Target, macrolide export ATP-binding/permease protein MacB (possibly one domain of it): MSLIEANDLQKDYFSEAGRLPVLRGVSLKIVAGEFVAIMGPSGSGKTTLMNLLGLLDTPSGGRLCFDGRDVTQLKPDEQADIRNTRIGFVFQSYNLLPRLTAIENVELPLVYAGVSRGDRLERARGMLDAVGLAGRTQHWPSQLSGGEQQRVSIARAMVSKPALVLADEPTGALDTQTGASVMALLQDMIRQGTTVVLVTHDEAVARHAERTIRLFDGKVCTSPGQETAMGAQSAVQTDHAGKAAE
Starting binder, a 66-residue minibinder: MKKIVVILENKKGEKLIKVMPKLSDHIEVDFEDENDNTKLRIKSGGETLEVDEEDFTLVEIATIIF

Computed backbone of the complex, before any changes:
Amino acid sequence: MSLIEANDLQKDYFSEAGRLPVLRGVSLKIVAGEFVAIMGPSGSGKTTLMNLLGLLDTPSGGRLCFDGRDVTQLKPDEQADIRNTRIGFVFQSYNLLPRLTAIENVELPLVYAGVSRGDRLERARGMLDAVGLAGRTQHWPSQLSGGEQQRVSIARAMVSKPALVLADEPTGALDTQTGASVMALLQDMIRQGTTVVLVTHDEAVARHAERTIRLFDGKVCTSPGQETAMGAQSAVQTDHAGKAAE
Amino acid sequence: MKKIVVILENKKGEKLIKVMPKLSDHIEVDFEDENDNTKLRIKSGGETLEVDEEDFTLVEIATIIF
């Protein structure tokens, strides 16, 4: 059964320069417990797609379903409920608050959910143990390596036991060996039944996933050769690439 | 979409951490200083956090996605 279904998903941005279409009709399905990579060059729309799948932004057109429910036009508080209970996020920059310890960063989703202090600290400690950081719960981000900071970020994403984790370039700031270790942790989450969607531009990273969805110029591509041909055809239009990557 | 994390500190230096929704771009931070009874109020996403400034110092308000 599909966890995510997107049908002709579109996203436009508007500026003084006019309409900027970033997603131009994306259709995909992701099955619960699947590990999927979304790949594409800078400007392909992959980060925009991740934001729509994570309910961080709303589509300009098309239809999005999450766990059998149409979520395309939910009100902001309804979207927030799904996002806060069903979806975890892992970012390249770790997104840890520097004045909070590792365990304090991990507990934040539970603070928001109103979980009692004793219970949330117990759960946060358990998640840090699960990511191999049982001895570093009281460390600040500045006392942690990049790989350790990403493990804290993963623990935070998992502490509410989400159905879906969205990871944006999760090893992009890490050396190869440390990155492989973090990728192994994501694969362990898959083995435990979590759905993971990985956004990356790196083929080696994408090969960890069970399958790859390739984006080019806001559309799903059917082959790698098609990406090259489309790039050549739209070389002038790729000036939008830097904007979409941000 | 986003949340704010409010970090407070009591007189003993212990942290109190609150997380509030951010449903709009507006976060209200008010200090009510009538009769020398100062209260800190933070309003975000339809929630209100209120503490006595005598008991707590505001350390930081940060915006985050998680």
């Amino acid at each position: 059964m599909s966890l995510i279904e997107a049908n002709d998903l579109q996203k436009d941005y508007f500026s003084e320069a006019g309409r900027l279409p970033v997603l131009r009709g994306v259709s995909l399905k992701i099955v619960a417990g699947e590990f999927v990579a979304i790949m594409g060059p800078s400007g392909s729309g992959k980060t925009t797609l991740m934001n729509l799948l994570g309910l961080l932004d709303t589509p300009s057109g098309g239809r999005l379903c999450f766990d059998g429910r149409d979520v395309t036009q939910l009100k902001p508080d309804e979207q927030a409920d799904i996002r806060n209970t069903r979806i975890g996020f892992v970012f390249q920059s770790y997104n840890l608050l520097p004045r909070l310890t590792a365990i304090e960063n991990v507990e934040l989703p539970l603070v928001y959910a109103g979980v009692s202090r004793g219970d949330r600290l117990e759960r946060a400690r358990g998640m840090l143990d699960a990511v191999g950081l049982a001895g570093r719960t009281q460390h600040w981000p500045s006392q942690l390596s990049g790989g350790e900071q990403q493990r804290v970020s993963i623990a935070r994403a998992m502490v509410s036991k989400p159905a879906l984790v969205l990871a944006d370039e999760p090893t992009g700031a890490l050396d190869t060996q440390t990155g492989a270790s973090v990728m192994a942790l994501l694969q362990d989450m898959i083995r435990q039944g979590t759905t993971v969607v990985l956004v990356t531009h790196d083929e080696a990273v994408a090969r960890h996933a069970e399958r790859t969805i390739r984006l080019f110029d806001g559309k799903v591509c059917t082959s790698p050769g098609q990406e090259t041909a489309m790039g050549a055809q739209s070389a002038v239009q790729t000036d939008h690439a830097g904007k979409a990557a941000e | 979409m986003k949340k704010i994390v409010v970090i407070l500190e009591n007189k003993k230096g212990e942290k109190l951490i609150k997380v509030m929704p951010k449903l709009s771009d507006h976060i209200e931070v008010d200090f009510e200083d009538e009769n020398d009874n100062t209260k800190l109020r933070i309003k975000s996403g339809g929630e209100t956090l209120e503490v006595d400034e005598e008991d707590f110092t505001l350390v930081e308000i940060a915006t985050i996605i998680f």

The site on the target is built mainly from helical residues, among them Pro76, Asp77, Arg83, Asn84, Glu104, Leu108, Val111 and Tyr112. Strand residues Phe89 and Phe91 and loop residues Leu56, Asn95, Leu97, Arg99 and Leu100 complete it. It is therefore a largely apolar surface with charges at intervals.

The starting binder meets this surface with three strands and its two chain ends. On strand 1, Lys3, Val5 and Ile7 face the target's Asn84, Tyr112, Leu97, Leu108 and Leu100. On strand 2, Lys15 forms a salt bridge with the target's Glu104, while Ile17, Val19 and Pro21 supply apolar contact. On strand 6, Glu60 pairs with the target's Arg99, and Ala62 and Ile64 lie against Leu97. At the C-terminus, Ile65 touches Phe91, and Phe66 sits among Leu108, Pro109, Tyr112 and Arg156.

All structures are modelled, and each effect reported below rests on a computed interface score, not on a binding measurement. Each step is compared with the parent, the best design up to that point.

## Step 1: K15R and I17E

One would expect the K15R, I17E variant, compared with the starting design as parent, to bind the target much more weakly. In the parent, Lys15 forms a salt bridge with the target's Glu104 and its side chain hydrogen-bonds to the backbone of Arg99; Ile17 rests on Leu100 and Glu104. The variant's placement is too uncertain for new contacts to be read. Arg15 keeps the positive charge, but Glu17 brings a negative one towards the target's Glu104, so repulsion is a plausible cause. The two mutations are not separated here. The parent stays.

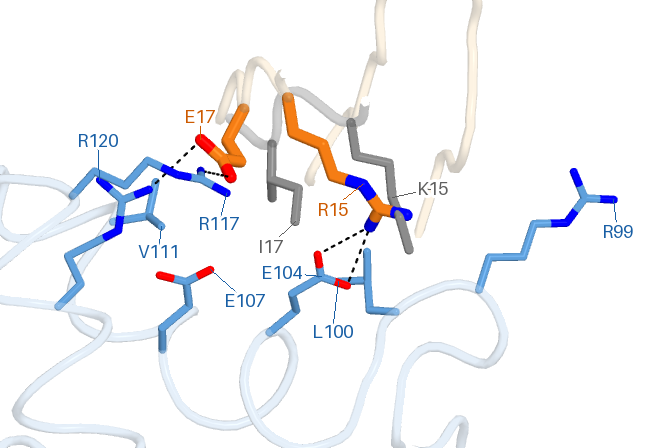
K15R and I17E near the target's Arg99, Leu100 and Glu104, with the old side chains in gray, the new ones in orange and the target's residues in blue. These views use one predicted model apiece and draw its polar contacts as dashes; the description keeps to bonds found in a majority of the models.

## Step 2: V19A and F66H

Predicted binding to the target after V19A and F66H: greatly reduced, tentatively. Val19, on strand 2, lies against the target's Val111 and Tyr112, and Phe66, at the C-terminus, fills a larger patch made by Leu108, Pro109, Tyr112 and Arg156. Neither replacement has a reliable modelled position at the interface. Both mutations shrink the apolar surface offered to the target, which probably contributes, though this step cannot divide the loss between them. The parent is unchanged.

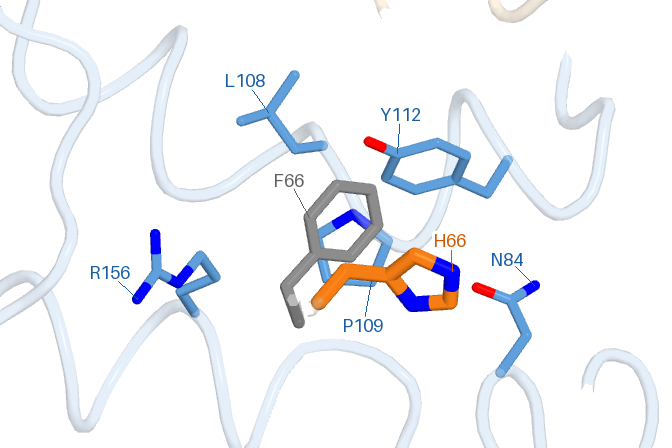
F66H beside the target's Asn84, Leu108, Pro109, Tyr112 and Arg156.

## Step 3: A62L and I64F

After A62L and I64F, the binder is predicted to show approximate parity in affinity with the parent. Both positions are on strand 6. Leu62 keeps Ala62's contact with the target's Leu97, and Phe64 keeps Ile64's contacts with Asn95 and Leu97 while adding Leu96. Elsewhere, Val5 loses Leu108, and Lys15 gives up its hydrogen bond to the backbone of Arg99 but gains contact with Leu100. The similar result may reflect one set of apolar contacts replacing another. The pair is not carried forward.

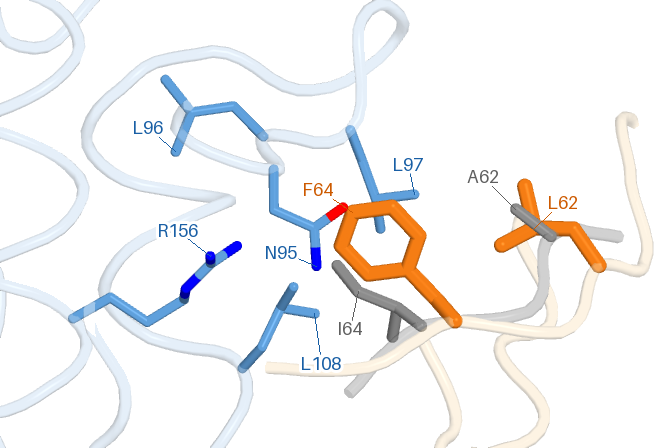
A62L and I64F near the target's Asn95, Leu96 and Leu97.

## Step 4: A62L

Scored the A62L variant on its own; predicted verdict, strongly detrimental. In the parent, the small Ala62 sits against the target's Leu97. Leu62 has no dependable position in this model, although it reached the same target residue when Phe64 was beside it. Leucine's extra bulk may be hard to accommodate here unless the neighboring side chain changes too. The parent keeps Ala62.

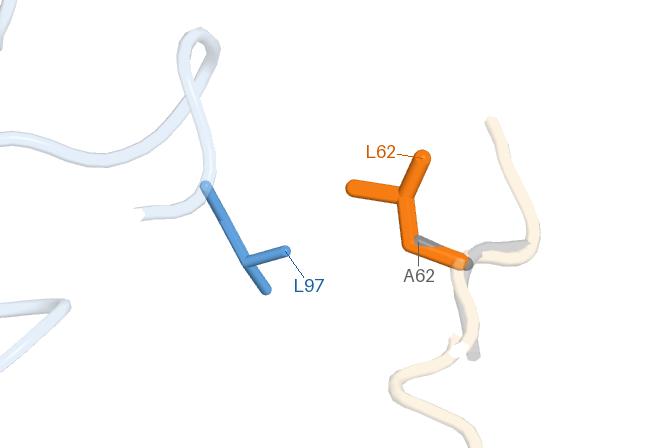
A62L beside the target's Leu97.

## Step 5: E60I

For the E60I variant, predicted affinity for the target relative to the parent falls. Glu60, on strand 6, makes a salt bridge with the target's Arg99 and also lies against its side chain. Ile60 cannot be placed with confidence. Isoleucine has no charge with which to answer Arg99, and the loss of that pairing is the likely reason for the decline. Glu60 is retained.

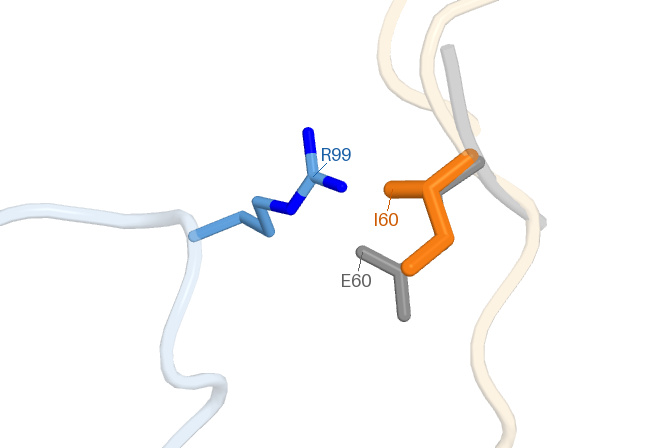
E60I facing the target's Arg99.

## Step 6: F66S

The F66S variant is set against the parent, and its predicted binding to the target is found to be far inferior. Phe66 covers the target's Leu108, Pro109, Tyr112 and Arg156. Serine is small and polar, and the model gives it no trustworthy contacts. It probably leaves much of this apolar patch uncovered. The parent stands.

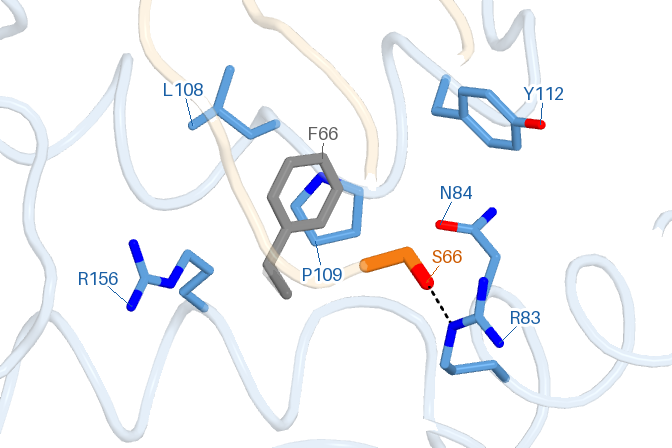
F66S near the target's Leu108, Pro109, Tyr112 and Arg156.

## Step 7: F66V

One would expect the F66V variant, compared with the parent, to bind the target much more weakly. Valine is apolar, like the phenylalanine it replaces, but smaller and without a ring. Its position against the target's Leu108, Pro109, Tyr112 and Arg156 is unresolved. Apolar character alone therefore seems insufficient at this position; size or aromaticity may matter as well. Phe66 remains.

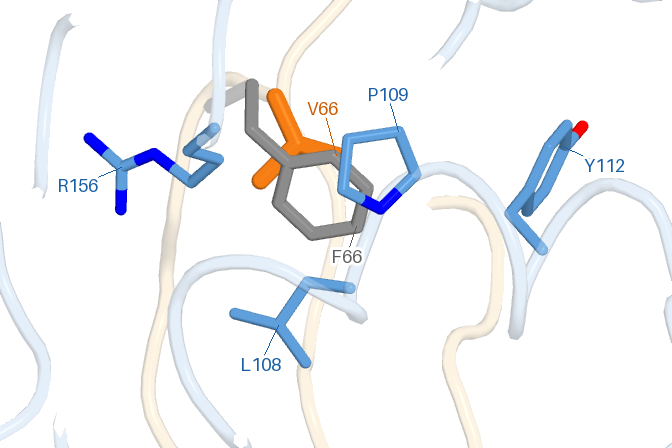
F66V near the target's Leu108, Pro109, Tyr112 and Arg156.

## Step 8: F66N

Predicted binding to the target after F66N: greatly reduced, tentatively. The mutation puts a polar amide where Phe66 had met the target's Leu108, Pro109, Tyr112 and Arg156. No firm contacts can be assigned to Asn66. Its polarity and smaller size are both a plausible mismatch for the apolar part of this patch. The parent does not change.

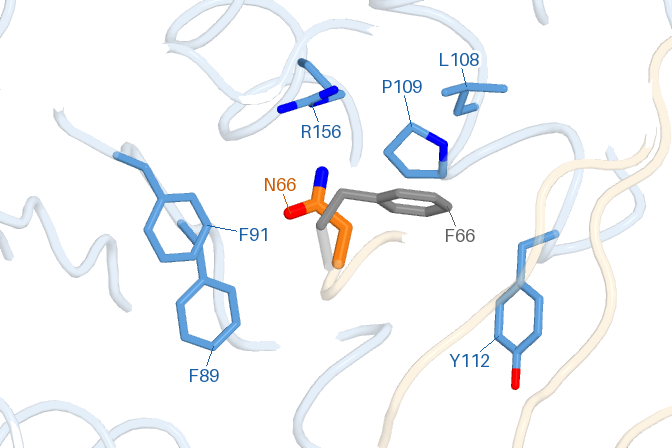
F66N, laid onto the earlier design's pose, with the target's Phe89, Phe91, Leu108, Pro109, Tyr112 and Arg156.

## Step 9: I17W and F66V

After I17W and F66V, the binder is predicted to show a large loss in affinity relative to the parent. Ile17, in the middle of strand 2, touches the target's Leu100 and Glu104; Phe66 holds the C-terminal patch. The modelled interface is too unsure to show where Trp17 or Val66 would settle. F66V was already costly alone, so it may account for much of the loss, and the effect of the larger tryptophan stays unknown. Neither mutation is kept.

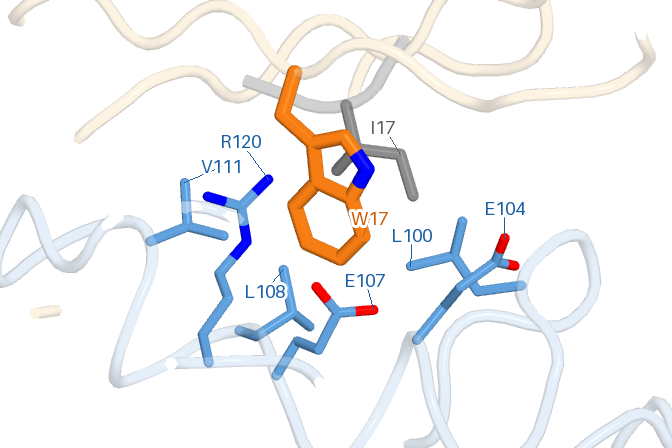
I17W near the target's Leu100, Glu104, Glu107 and Leu108.

## Step 10: V19Y

Scored the V19Y variant; predicted verdict, strongly detrimental. Val19 is a compact apolar residue resting on the target's Val111 and Tyr112. Tyrosine is far larger and carries a hydroxyl group, and its contacts cannot be assigned reliably. The added bulk may not fit between strand 2 and the target helix. Val19 is retained.

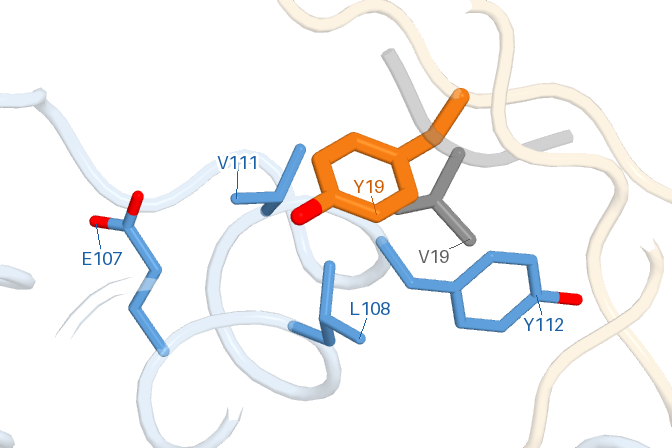
V19Y, laid onto the earlier design's pose, near the target's Leu108, Val111 and Tyr112.

## Step 11: M20Q and F66Y

For the M20Q, F66Y variant, predicted affinity for the target relative to the parent stays about level. Residue 20, on strand 2, only grazes the target's Tyr112 both before and after the change. Tyr66 keeps Phe66's contacts with Leu108, Pro109 and Arg156 and loses Tyr112, but its side chain gains hydrogen bonds to Asn84 and to the backbone of Leu108. Tyrosine keeps the aromatic ring, which may be why this swap is tolerated. Other contacts shift as well: Leu23 reaches Pro76, while Ala62 loses Leu97. The parent remains the starting design.

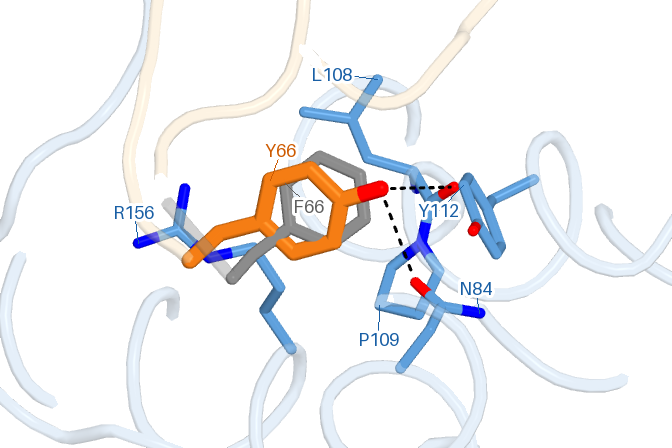
F66Y near the target's Asn84, Leu108, Pro109, Tyr112 and Arg156.

## Step 12: M1F

The M1F variant is set against the parent, and its predicted binding to the target is found to be far superior. Met1, at the N-terminus, touches only the target's Arg83. Phe1 keeps that contact and extends to Leu56 and Asp57. The aromatic side chain probably offers a broader surface to this edge of the site. M1F is carried forward, and the design containing it becomes the parent.

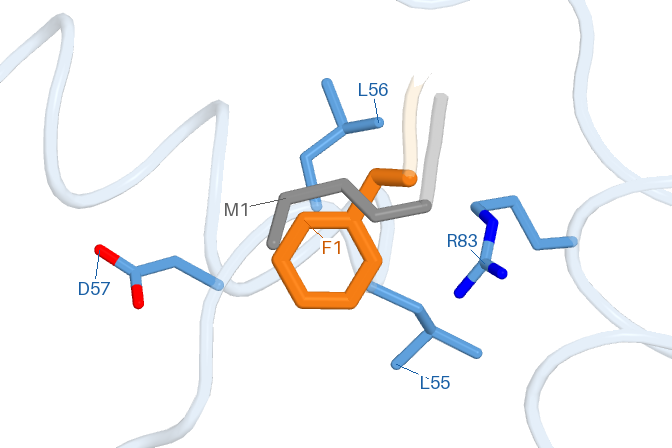
M1F near the target's Leu56, Asp57 and Arg83.

## Step 13: V19A

One would expect the V19A variant, compared with the new parent, to bind the target more weakly. Here the mutation is tested without a partner. Ala19 still touches the target's Tyr112 but no longer reaches Val111, while Ile65 gains contact with Phe89. The smaller side chain probably gives up useful apolar contact on the helix. The parent keeps Val19.

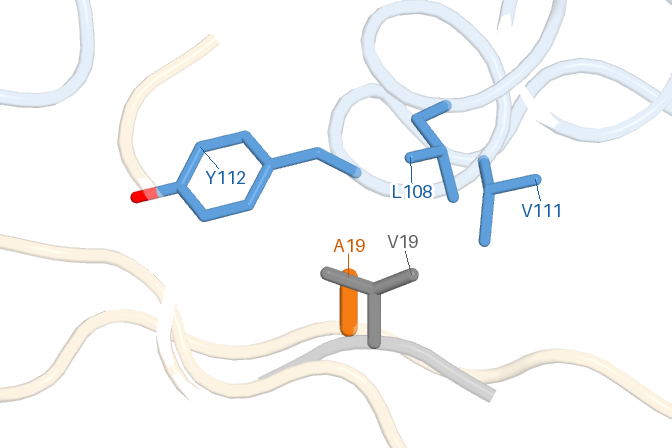
V19A near the target's Leu108, Val111 and Tyr112.

## Step 14: I65P

Predicted binding to the target after I65P: reduced, tentatively. In the parent, Ile65 touches the target's Leu56 and Phe91, and its backbone hydrogen-bonds to Asn95. Pro65 stays near Phe91 and Asn95 but loses that hydrogen bond and the contact with Leu56. Phe1 also loses its contacts with Leu56, Asp57 and Arg83, although Phe66 gains Phe89 and Phe91. Proline's restricted backbone may disturb this chain end. The mutation is dropped.

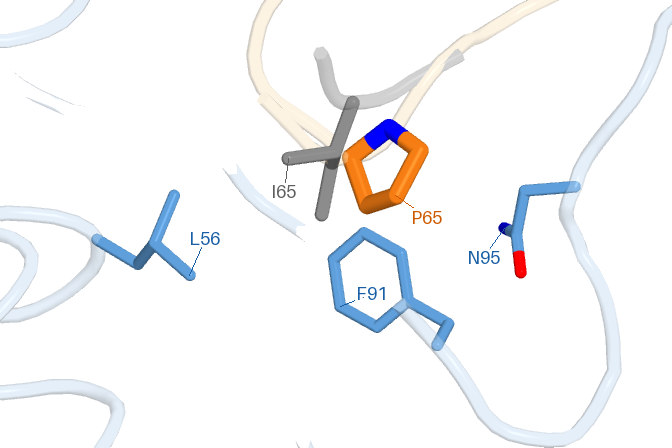
I65P near the target's Leu56, Phe91 and Asn95.

## Step 15: K3Y and E54K

After K3Y and E54K, the binder is predicted to show a gain in affinity over the parent. Lys3, on strand 1, hydrogen-bonds to the target's Asn84 and lies against Tyr112. Tyr3 keeps Tyr112, and its side chain hydrogen-bonds to the backbone of Ala80 instead. Residue 54, on strand 5, has no steady contact with the target in either form. Leu23 gains Pro76 and Asp77, whereas Phe1 loses Arg83, Phe66 loses Tyr112, and Lys15 loses its hydrogen bond to the backbone of Arg99. An aromatic residue may suit the space beside Tyr112, but the gain belongs to the pair, since neither mutation is tested alone. Both are carried forward alongside M1F.

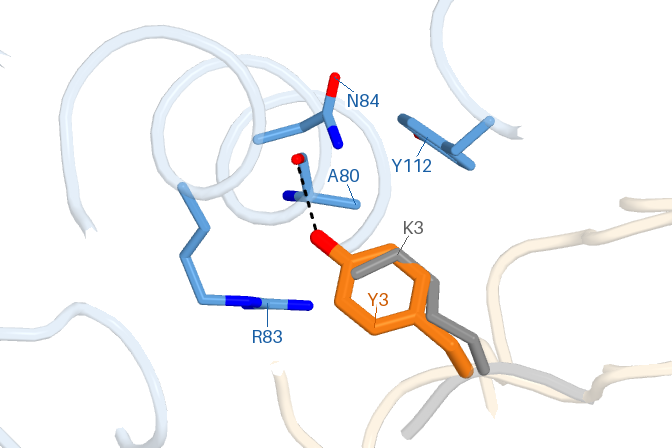
K3Y near the target's Ala80, Arg83, Asn84 and Tyr112.

## Step 16: T63M

Scored the T63M variant; predicted verdict, largely inconsequential. Thr63, on strand 6, has no steady contact with the target, and Met63 only skims Leu97. Tyr3 gains a hydrogen bond to Arg83, while Val59 loses its contact with Arg99. The contacts do not show clearly why these changes leave the result about level. The parent is kept.

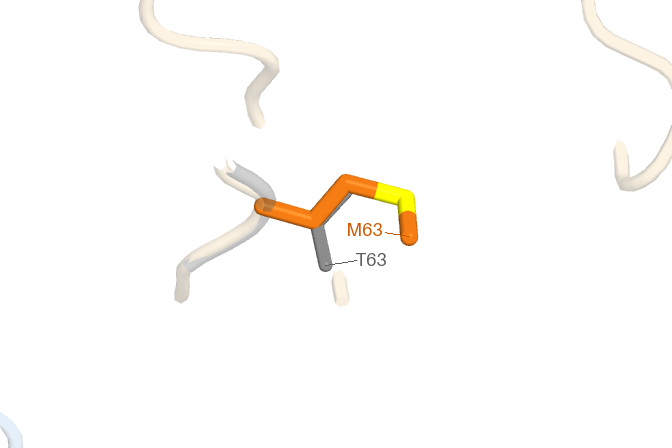
T63M on the binder, with no target residue close enough to be drawn.

## Step 17: N37S and T63M

For the N37S, T63M variant, predicted affinity for the target relative to the parent stays about level. Neither Asn37, on strand 4, nor Thr63 has a steady contact with the target, and their replacements gain none. Tyr3 again acquires a hydrogen bond to Arg83, with no clear accompanying benefit. Positions this far from the target have little direct means of changing the interface. Neither mutation is adopted.

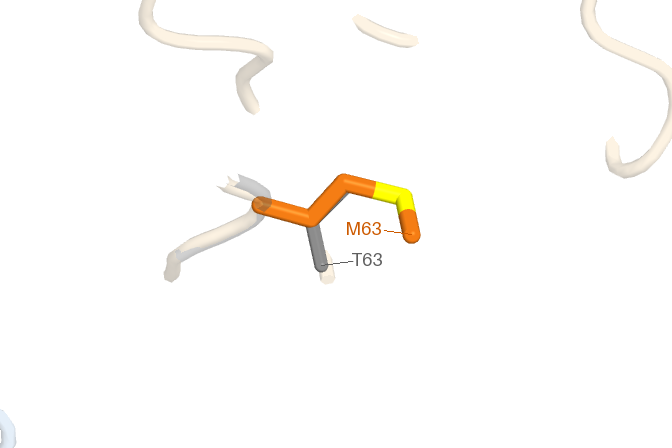
T63M in the double variant, with no target residue close enough to be drawn.

## The resulting design

The overall best is the design from step 15, which carries M1F, K3Y and E54K and is predicted to bind far better than the starting binder.

Final binder: FKYIVVILENKKGEKLIKVMPKLSDHIEVDFEDENDNTKLRIKSGGETLEVDEKDFTLVEIATIIF

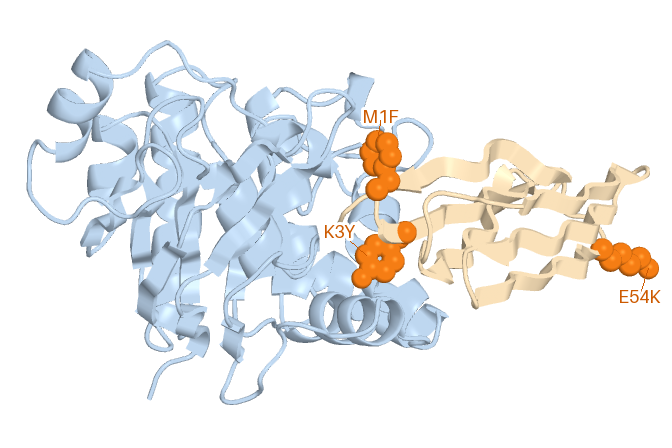
The whole final complex, with the target in pale blue, the binder in pale orange and the side chains that differ from the start as orange spheres.

## What this target wants from a binder

The predictions favor an apolar binder face, with charges only where the target can answer them. At the C-terminus, position 66 calls for a large aromatic side chain against the target's Leu108, Pro109 and Arg156. Serine, valine and asparagine are each predicted to be much worse there, while tyrosine is tolerated in a variant that also carries M20Q.

Position 19 favors valine against Val111 and Tyr112: alanine appears too small and tyrosine too large. Position 62 favors alanine beside Leu97, since leucine is costly alone and tolerated only together with I64F. Position 65 favors isoleucine over proline. Position 17 appears to suit an apolar residue near Leu100 and Glu104, but both of its replacements were tested alongside other mutations, so this is less certain.

Among the charged positions, Glu60 is worth keeping opposite Arg99. Lys15 pairs sensibly with Glu104, although its only replacement was never tested alone.

At the N-terminal end, phenylalanine is strongly favored over methionine at position 1. Its contacts are not among the confident ones in the final model, so how it helps there remains open. Tyrosine at position 3 is promising beside Tyr112 and the backbone of Ala80, with the reservation that it arrived with E54K.

The main things to avoid are small or polar replacements at position 66, loss of the charge at position 60, and added bulk at positions 19 or 62 without a compensating change. Mutations at positions 37 and 63, which have little or no contact with the target, are predicted to change little.